Mutational analysis of a nanobody against a DUF3006 domain-containing protein

The target is a DUF3006 domain-containing protein from Bacillaceae.

Target sequence: MSSDGKYTVDQFEGDYAVLLFRPDESIVVNVKKQELPPTVKEGDILHVSFNSQNAVTSAVILEDETKSARKTAEDLIKKLRNK

Starting nanobody, numbered sequentially along the chain: QVQLQESGGGLVQAGGSLRLSCAASERIISEHPMGWFRQGPGKEREFAAAIGVTGSWTYYADSVKGRFTISRDNDKNTVYLQMNSLKPDDTAVYYCAAYDLSSSDWGTGPSSFAYWGQGTQVTVSS

This is the structural model for those sequences.
Amino acid sequence: MSSDGKYTVDQFEGDYAVLLFRPDESIVVNVKKQELPPTVKEGDILHVSFNSQNAVTSAVILEDETKSARKTAEDLIKKLRNK
Amino acid sequence: QVQLQESGGGLVQAGGSLRLSCAASERIISEHPMGWFRQGPGKEREFAAAIGVTGSWTYYADSVKGRFTISRDNDKNTVYLQMNSLKPDDTAVYYCAAYDLSSSDWGTGPSSFAYWGQGTQVTVSS
Repeated sequence: MSSDGKYTVDQFEGDYAVLLFRPDESIVVNVKKQELPPTVKEGDILHVSFNSQNAVTSAVILEDETKSARKTAEDLIKKLRNK
Repeated sequence: QVQLQESGGGLVQAGGSLRLSCAASERIISEHPMGWFRQGPGKEREFAAAIGVTGSWTYYADSVKGRFTISRDNDKNTVYLQMNSLKPDDTAVYYCAAYDLSSSDWGTGPSSFAYWGQGTQVTVSS
């Protein structure tokens, strides 16, 4: 049973989005793109809820957390390049 | 051929409300995310709102966010667009559309949609 909570969109594989559970990124959930809002991109952070059959019942892009995560990744890349 | 059929358009004063309905075949409504587009005078058709098959997600264009609400009743094979706080700029032909499940262009552009209604006119007077 897939846990409700925060996921990062890792990549798209065909008709599916590969989601990583943020509390434990070893947990991977594949959902069809159409189960997510149409503007979802790699790196977006979502709050996703599931029913007992693992169907998505709610999917919301967490805009502020997505922006913060992108900023952090961008800053790290700059630090690595300067060394 | 299966069609999407809009209804509920009409003339309304600014600040008013209208609810549009879209009747769809059982096959379309049960399997496809649905959307609403609009085309104002002299303008290109633009995305307004969309809703997932089960209603798990909704998405709105910035120009209508907070004023329009998309909903669906799969038992009645109907999608709705509740339009509140209408402005003259909302004057347009409104189109119901169903997402193309096989499209690689998953988004809000017209190319993401496979089936279209004939449209219903909404006119908002000042």

All structures, and every gain, loss or retention of binding, are computed rather than measured.

1. The variant p.Ser56Ala/p.Ser112Thr gives a predicted gain and becomes the parent sequence. In CDR2, Ala56 keeps the serine's contacts with target Val56 and Thr57 and its main-chain hydrogen bond to target Ala59, and also meets target Ser58. A methyl group may suit this site better than a hydroxyl with no partner. CDR3 residue 112 makes no lasting contact in either form, while nanobody Trp106 gains a hydrogen bond to the backbone of target Leu36. Neither mutation can be credited alone.

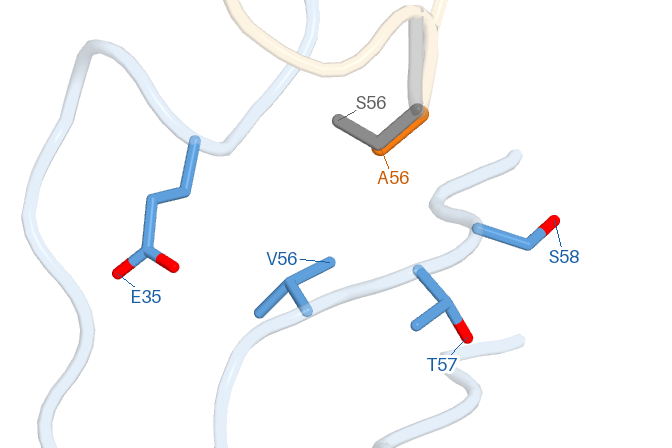
The p.Ser56Ala site, with the old side chain in gray, the new one in orange and target Glu35, Val56, Thr57 and Ser58 in blue. In every panel, a dashed line is a polar contact in that particular model; the text follows the consensus of the predictions, so the two can differ.

2. With p.Tyr99Phe/p.Trp106Phe, both in CDR3, the predicted loss is large, and the nanobody can no longer be placed reliably on the target. In the parent, Tyr99 only grazes target Pro38, whereas Trp106 lies against target Lys33, Gln34 and Pro38 and hydrogen-bonds to the backbone of Lys33 and Leu36. Phenylalanine is smaller and lacks the indole NH, making position 106 the likelier cause, though Tyr99 may also matter.

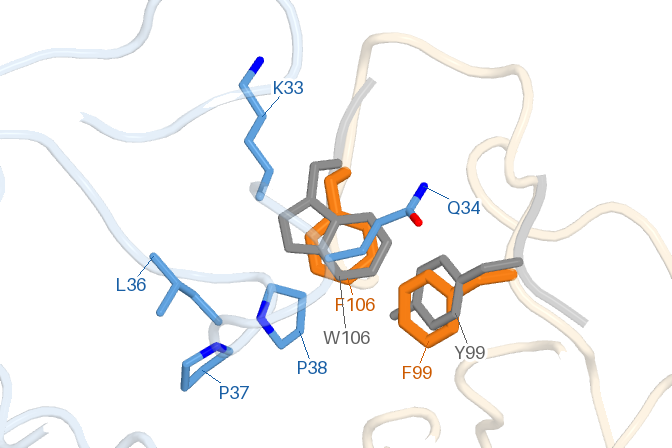
Mutations p.Tyr99Phe/p.Trp106Phe with target Lys33, Gln34, Leu36, Pro37 and Pro38.

3. The CDR2 pair p.Trp57Arg/p.Tyr59His produces a large predicted loss, leaving no dependable binding mode. Parent Trp57 covers the target from Glu35 to Pro38 and hydrogen-bonds to the backbone of Gln34 and Leu36, while Tyr59 rests on target Pro38 and Thr39. Arginine can donate hydrogen bonds, but its flexible, charged side chain is probably a poor substitute for a broad ring against leucine and proline. The effect of histidine cannot be separated.

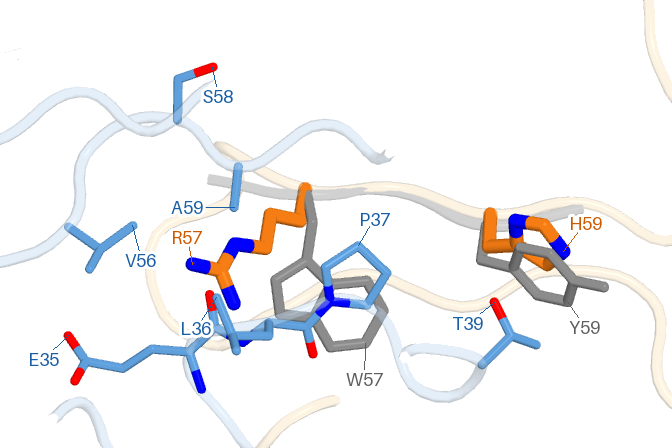
The p.Trp57Arg/p.Tyr59His variant overlaid on the parent pose, with target Glu35, Leu36, Pro37, Thr39, Val56, Ser58 and Ala59.

4. Predicted binding is essentially unchanged by p.Gly55Ser. Neither glycine nor serine at this CDR2 position stays in contact with the target, consistent with a site that tolerates a small side chain. The parent sequence keeps Gly55.

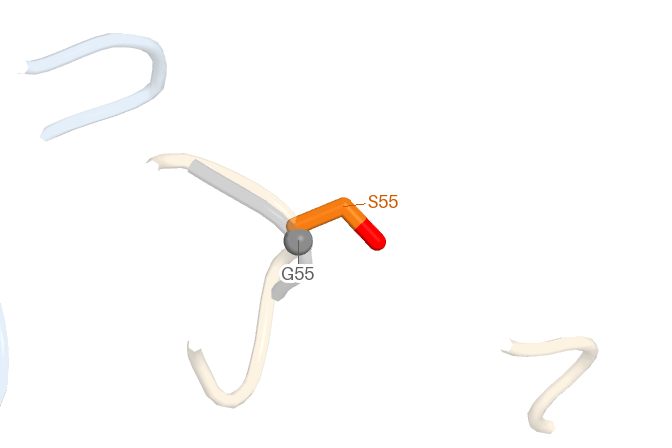
The p.Gly55Ser site, with no target residue near enough to be drawn.

5. A predicted loss follows p.Ala56Gly, which is not retained. The main-chain hydrogen bond to target Ala59 survives, but the contacts with target Val56, Thr57 and Ser58 disappear along with the methyl group. This small amount of packing appears to matter, and glycine may also loosen the backbone of CDR2.

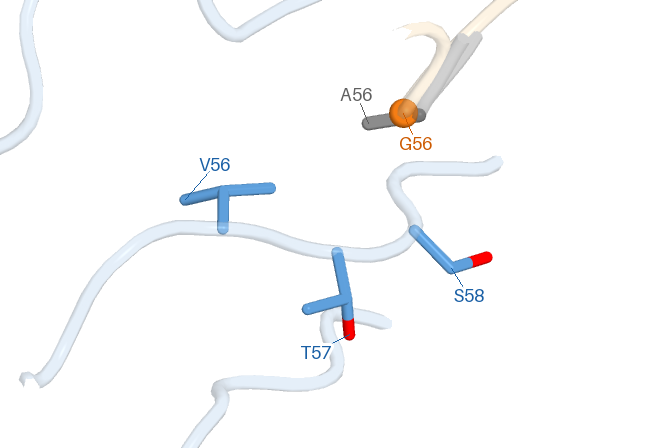
Mutation p.Ala56Gly with target Val56, Thr57 and Ser58.

6. The mutation p.Tyr59Thr yields a predicted gain and enters the parent sequence. Threonine keeps the tyrosine's contact with target Pro38 but gives up target Thr39. Elsewhere in the nanobody, Tyr99 settles against Pro38 and Ala56 loses touch with target Ser58. A compact residue may let the loops fit better around the proline, although the contacts alone do not establish why.

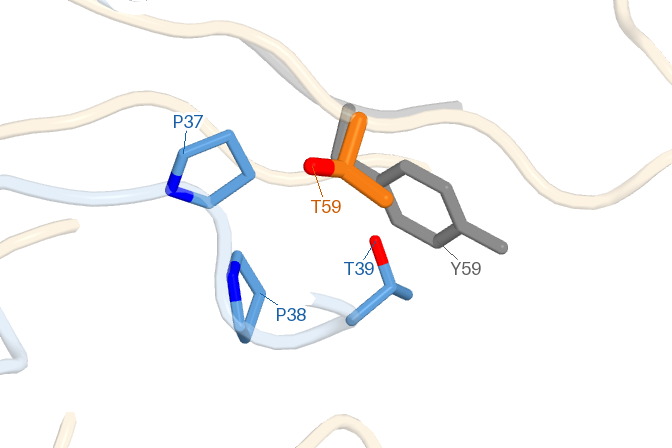
Mutation p.Tyr59Thr with target Pro37, Pro38 and Thr39.

7. For p.Trp106Glu/p.Thr108Leu, the result is a large predicted loss, with no credible placement of the nanobody. Both parent residues contact target Pro38, and Trp106 also engages target Lys33, Gln34 and Leu36. Glutamate offers neither a ring nor a side-chain donor for backbone carbonyls, which probably outweighs any attraction to Lys33. The bulkier Leu108 may add to the loss.

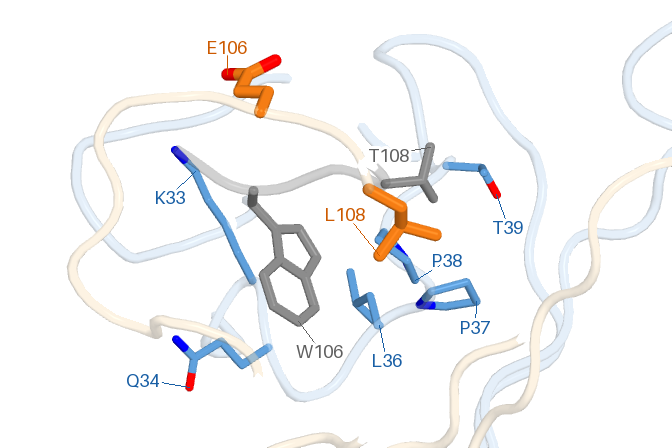
The p.Trp106Glu/p.Thr108Leu variant overlaid on the parent pose, with target Lys33, Gln34 and Leu36 through Thr39.

8. Introducing p.Thr59Glu leads to a predicted loss, so Thr59 stays. Glutamate preserves the contact with target Pro38 and even adds packing and a hydrogen bond to target Thr39. The cost of partly burying a charge beside proline may exceed the value of that bond. As with tyrosine, reaching Thr39 brings no net advantage over threonine.

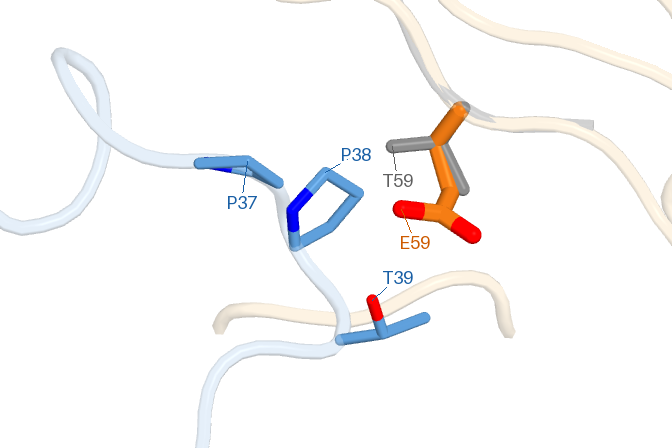
Mutation p.Thr59Glu with target Pro37, Pro38 and Thr39.

9. The combination p.Tyr99Phe/p.Thr108Tyr incurs a large predicted loss, and the geometry of the complex becomes uncertain. In the parent, Tyr99 and Thr108 both lie against target Pro38. A ring at 108 could crowd this site, or removing the Tyr99 hydroxyl could disturb CDR3. Because p.Tyr99Phe also occurs in variant 2, it cannot be assumed harmless.

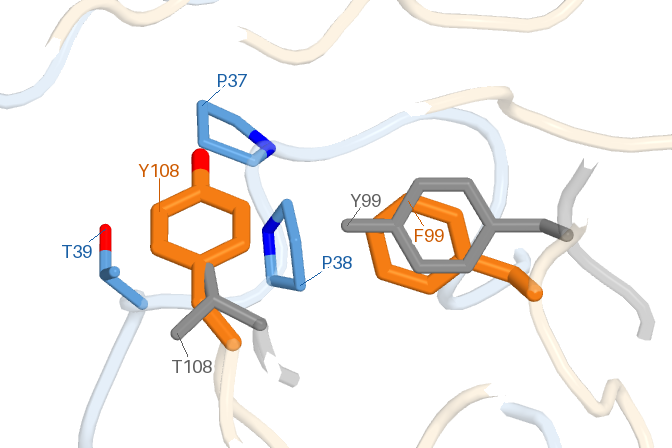
Mutations p.Tyr99Phe/p.Thr108Tyr with target Pro37, Pro38 and Thr39.

10. On its own, p.Trp57Ile causes a large predicted loss, with no well-defined complex. Isoleucine is hydrophobic, but it cannot reproduce the tryptophan's flat coverage of target Glu35 through Pro38 or its hydrogen bonding to the backbone of Gln34 and Leu36. This isolates the importance of Trp57 and suggests that hydrophobicity alone is insufficient.

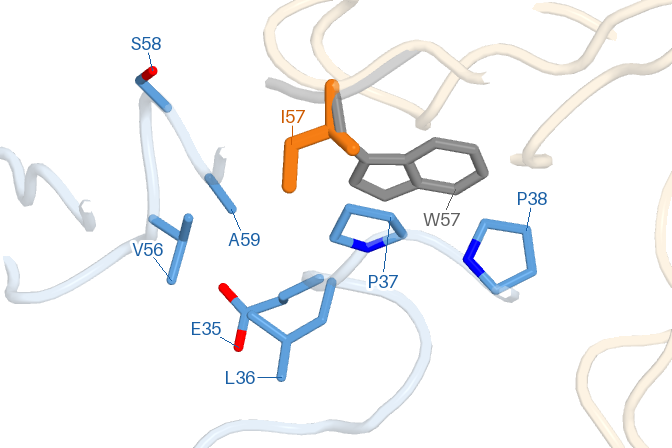
The p.Trp57Ile variant overlaid on the parent pose, with target Glu35 through Pro38, Val56, Ser58 and Ala59.

11. A large predicted loss accompanies p.Ala56Gly/p.Tyr99Asp, for which no reliable binding mode emerges. The mutations remove the methyl group that meets target Val56 and Thr57 and replace the ring beside target Pro38 with a short, charged group. Gly56 alone is less damaging in variant 5, so Asp99 probably contributes, although the two variants have different parents.

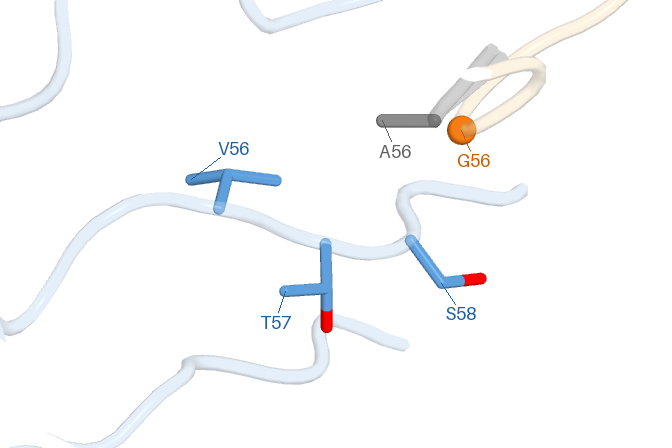
The p.Ala56Gly site with target Val56, Thr57 and Ser58.

12. With p.Thr54Leu/p.Gly55Ser, the nanobody shows a predicted gain, and both CDR2 mutations join the parent sequence. Thr54 only brushes target Val56, whereas leucine lightly touches target Asn51, Ala55, Val56 and Thr57, and Ser55 grazes Thr57. Nanobody Pro33, in CDR1, now meets target Gln34, and the main chain of Asp100 hydrogen-bonds to that residue. Meanwhile, Trp57 loses its packing with target Glu35, and Tyr99 eases away from target Pro38. Since Ser55 alone is neutral in an earlier parent, the longer, nonpolar leucine is the likelier contributor, but it is not tested separately.

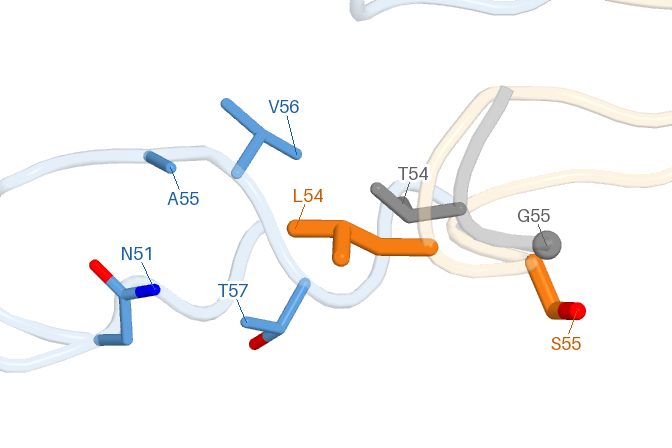
Mutations p.Thr54Leu/p.Gly55Ser with target Asn51, Ala55, Val56 and Thr57.

13. The variant p.Trp57Phe/p.Thr59Val shows a large predicted loss and cannot be positioned with confidence. Phenylalanine retains a ring that could face target Leu36, Pro37 and Pro38, but has no donor for the backbone of Gln34 or Leu36. Valine is close in shape to the threonine beside Pro38. Given variant 10, the missing tryptophan is the more plausible cause, though loss of the Thr59 hydroxyl is not excluded.

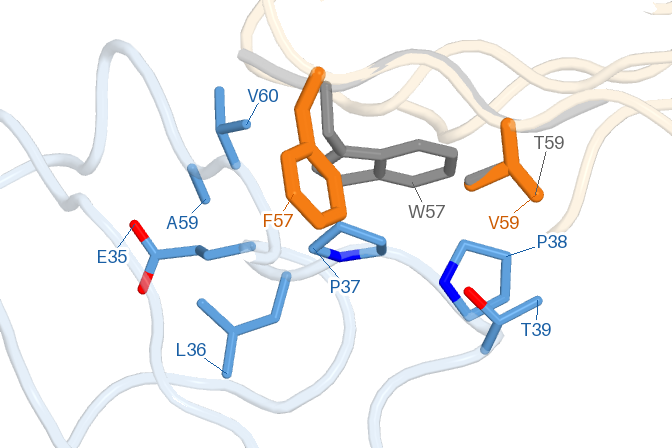
The p.Trp57Phe/p.Thr59Val variant overlaid on the parent pose, with target Glu35 through Thr39, Ala59 and Val60.

14. Combining p.Tyr99Thr/p.Asp100Ile in CDR3 gives a predicted loss, and the parent sequence stands. The faint contact of Tyr99 with target Pro38 gives way to an equally faint one between Thr99 and target Gln34. Ile100 only skims Gln34, without the main-chain hydrogen bond made by Asp100. Adjacent beta-branched residues may shift the loop backbone out of position for that bond.

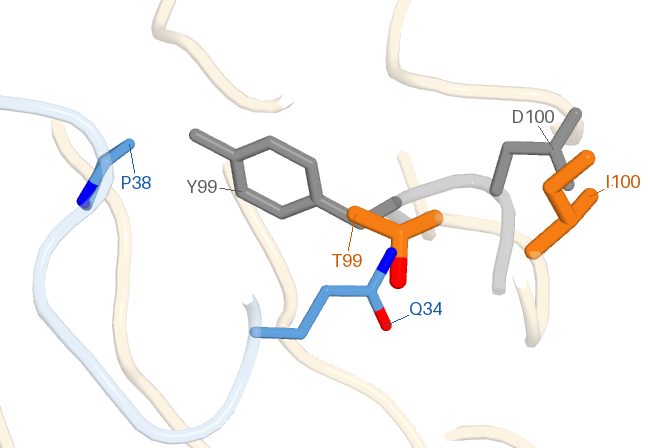
Mutations p.Tyr99Thr/p.Asp100Ile with target Gln34 and Pro38.

15. The pair p.Asp100Ser/p.Gly107Pro results in a large predicted loss. Ser100 preserves the main-chain hydrogen bond to target Gln34, and Pro107 sits more firmly against target Pro38 than glycine does. However, nanobody Trp106 loses its hydrogen bond to the backbone of target Leu36, and Thr108 loses contact with Pro38. Proline's rigid backbone may displace both neighbors, though a role for Ser100 remains possible.

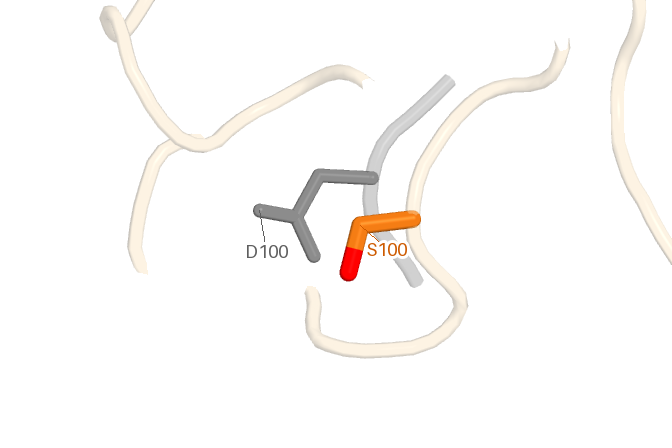
The p.Asp100Ser site, with no target residue near enough to be drawn.

16. The mutation p.Gly107Ile brings a large predicted loss. Glycine lightly touches target Pro38, while isoleucine finds no steady partner. Nanobody Tyr99 and Trp106 gain contacts with target Gln34 and Val40, respectively, but Trp106 loses its hydrogen bond to the backbone of target Lys33, and nanobody Pro33 and Asp100 lose their interactions with Gln34. Together with variant 15, this suggests that CDR3 needs the small size or backbone freedom of glycine here.

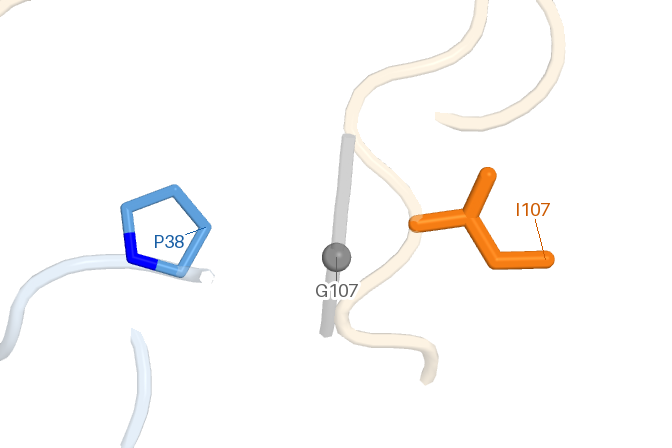
Mutation p.Gly107Ile with target Pro38.

17. Under p.Leu54Thr/p.Ala56Ser, which restores the starting residues at both sites, there is a predicted loss, and the parent sequence is kept. Thr54 grazes only target Val56, giving up leucine's light contacts with target Asn51, Ala55 and Thr57. Ser56 makes the same contacts as alanine. Packing of nanobody Trp57 with target Glu35 and of Tyr99 with target Pro38 returns, but evidently does not compensate. The result fits a preference for nonpolar residues at these sites without showing which matters more.

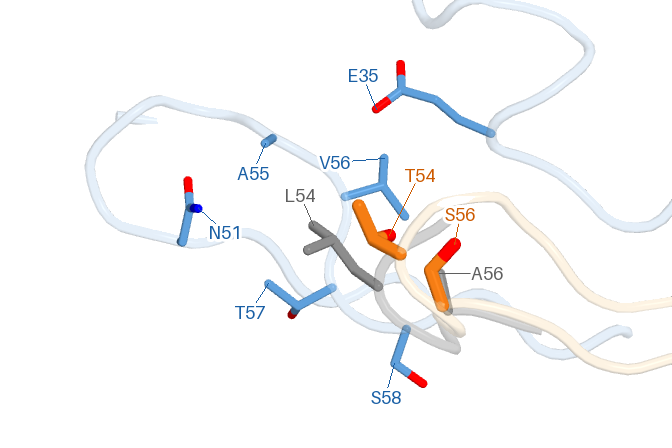
Mutations p.Leu54Thr/p.Ala56Ser with target Glu35, Asn51 and Ala55 through Ser58.

The best design overall is variant 12, which differs from the start by p.Thr54Leu/p.Gly55Ser/p.Ser56Ala/p.Tyr59Thr/p.Ser112Thr. It shows a large predicted gain over the starting nanobody, and its interface is modelled with confidence.

Final sequence: QVQLQESGGGLVQAGGSLRLSCAASERIISEHPMGWFRQGPGKEREFAAAIGVLSAWTTYADSVKGRFTISRDNDKNTVYLQMNSLKPDDTAVYYCAAYDLSSSDWGTGPSTFAYWGQGTQVTVSS

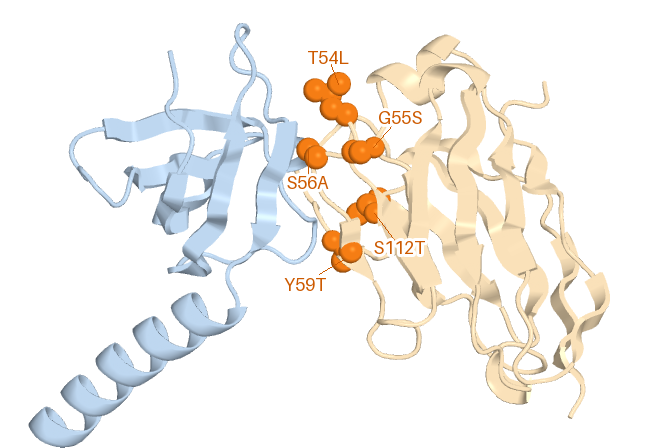
The whole final complex, with the target in pale blue, the nanobody in pale orange and the side chains that differ from the start as orange spheres.

The predictions favor a binder that grips the target from Lys33 to Pro38 with Trp57 in CDR2 and Trp106 in CDR3. Each combines broad packing with hydrogen bonding to the target backbone. Every variant replacing either shows a large predicted loss, although only Trp57 is tested alone. CDR3 also hydrogen-bonds to target Gln34 through the main chain of Asp100, Leu101 and Ser102. Nanobody Ser103 bonds to target Lys33 and the backbone of target Asp15, and nanobody Pro33 rests against Gln34.

Around target Pro38, the predictions favor compact, uncharged residues: threonine at nanobody position 59, glycine at 107 and, less certainly, threonine at 108. Tyr99 is best retained, though it is only ever changed alongside another residue. Facing target Val56 and Thr57, they favor a small side chain at 56, with its main chain bonded to target Ala59, and probably a larger nonpolar one such as leucine at 54. Position 55 accepts glycine or serine, and no benefit is established for Thr112.

The changes to avoid are replacing either tryptophan, placing glycine at 56 or glutamate at 59, and adding bulk or rigidity at 107. An extra contact is not in itself a predicted gain, particularly when it comes at the expense of hydrogen bonds to the target backbone.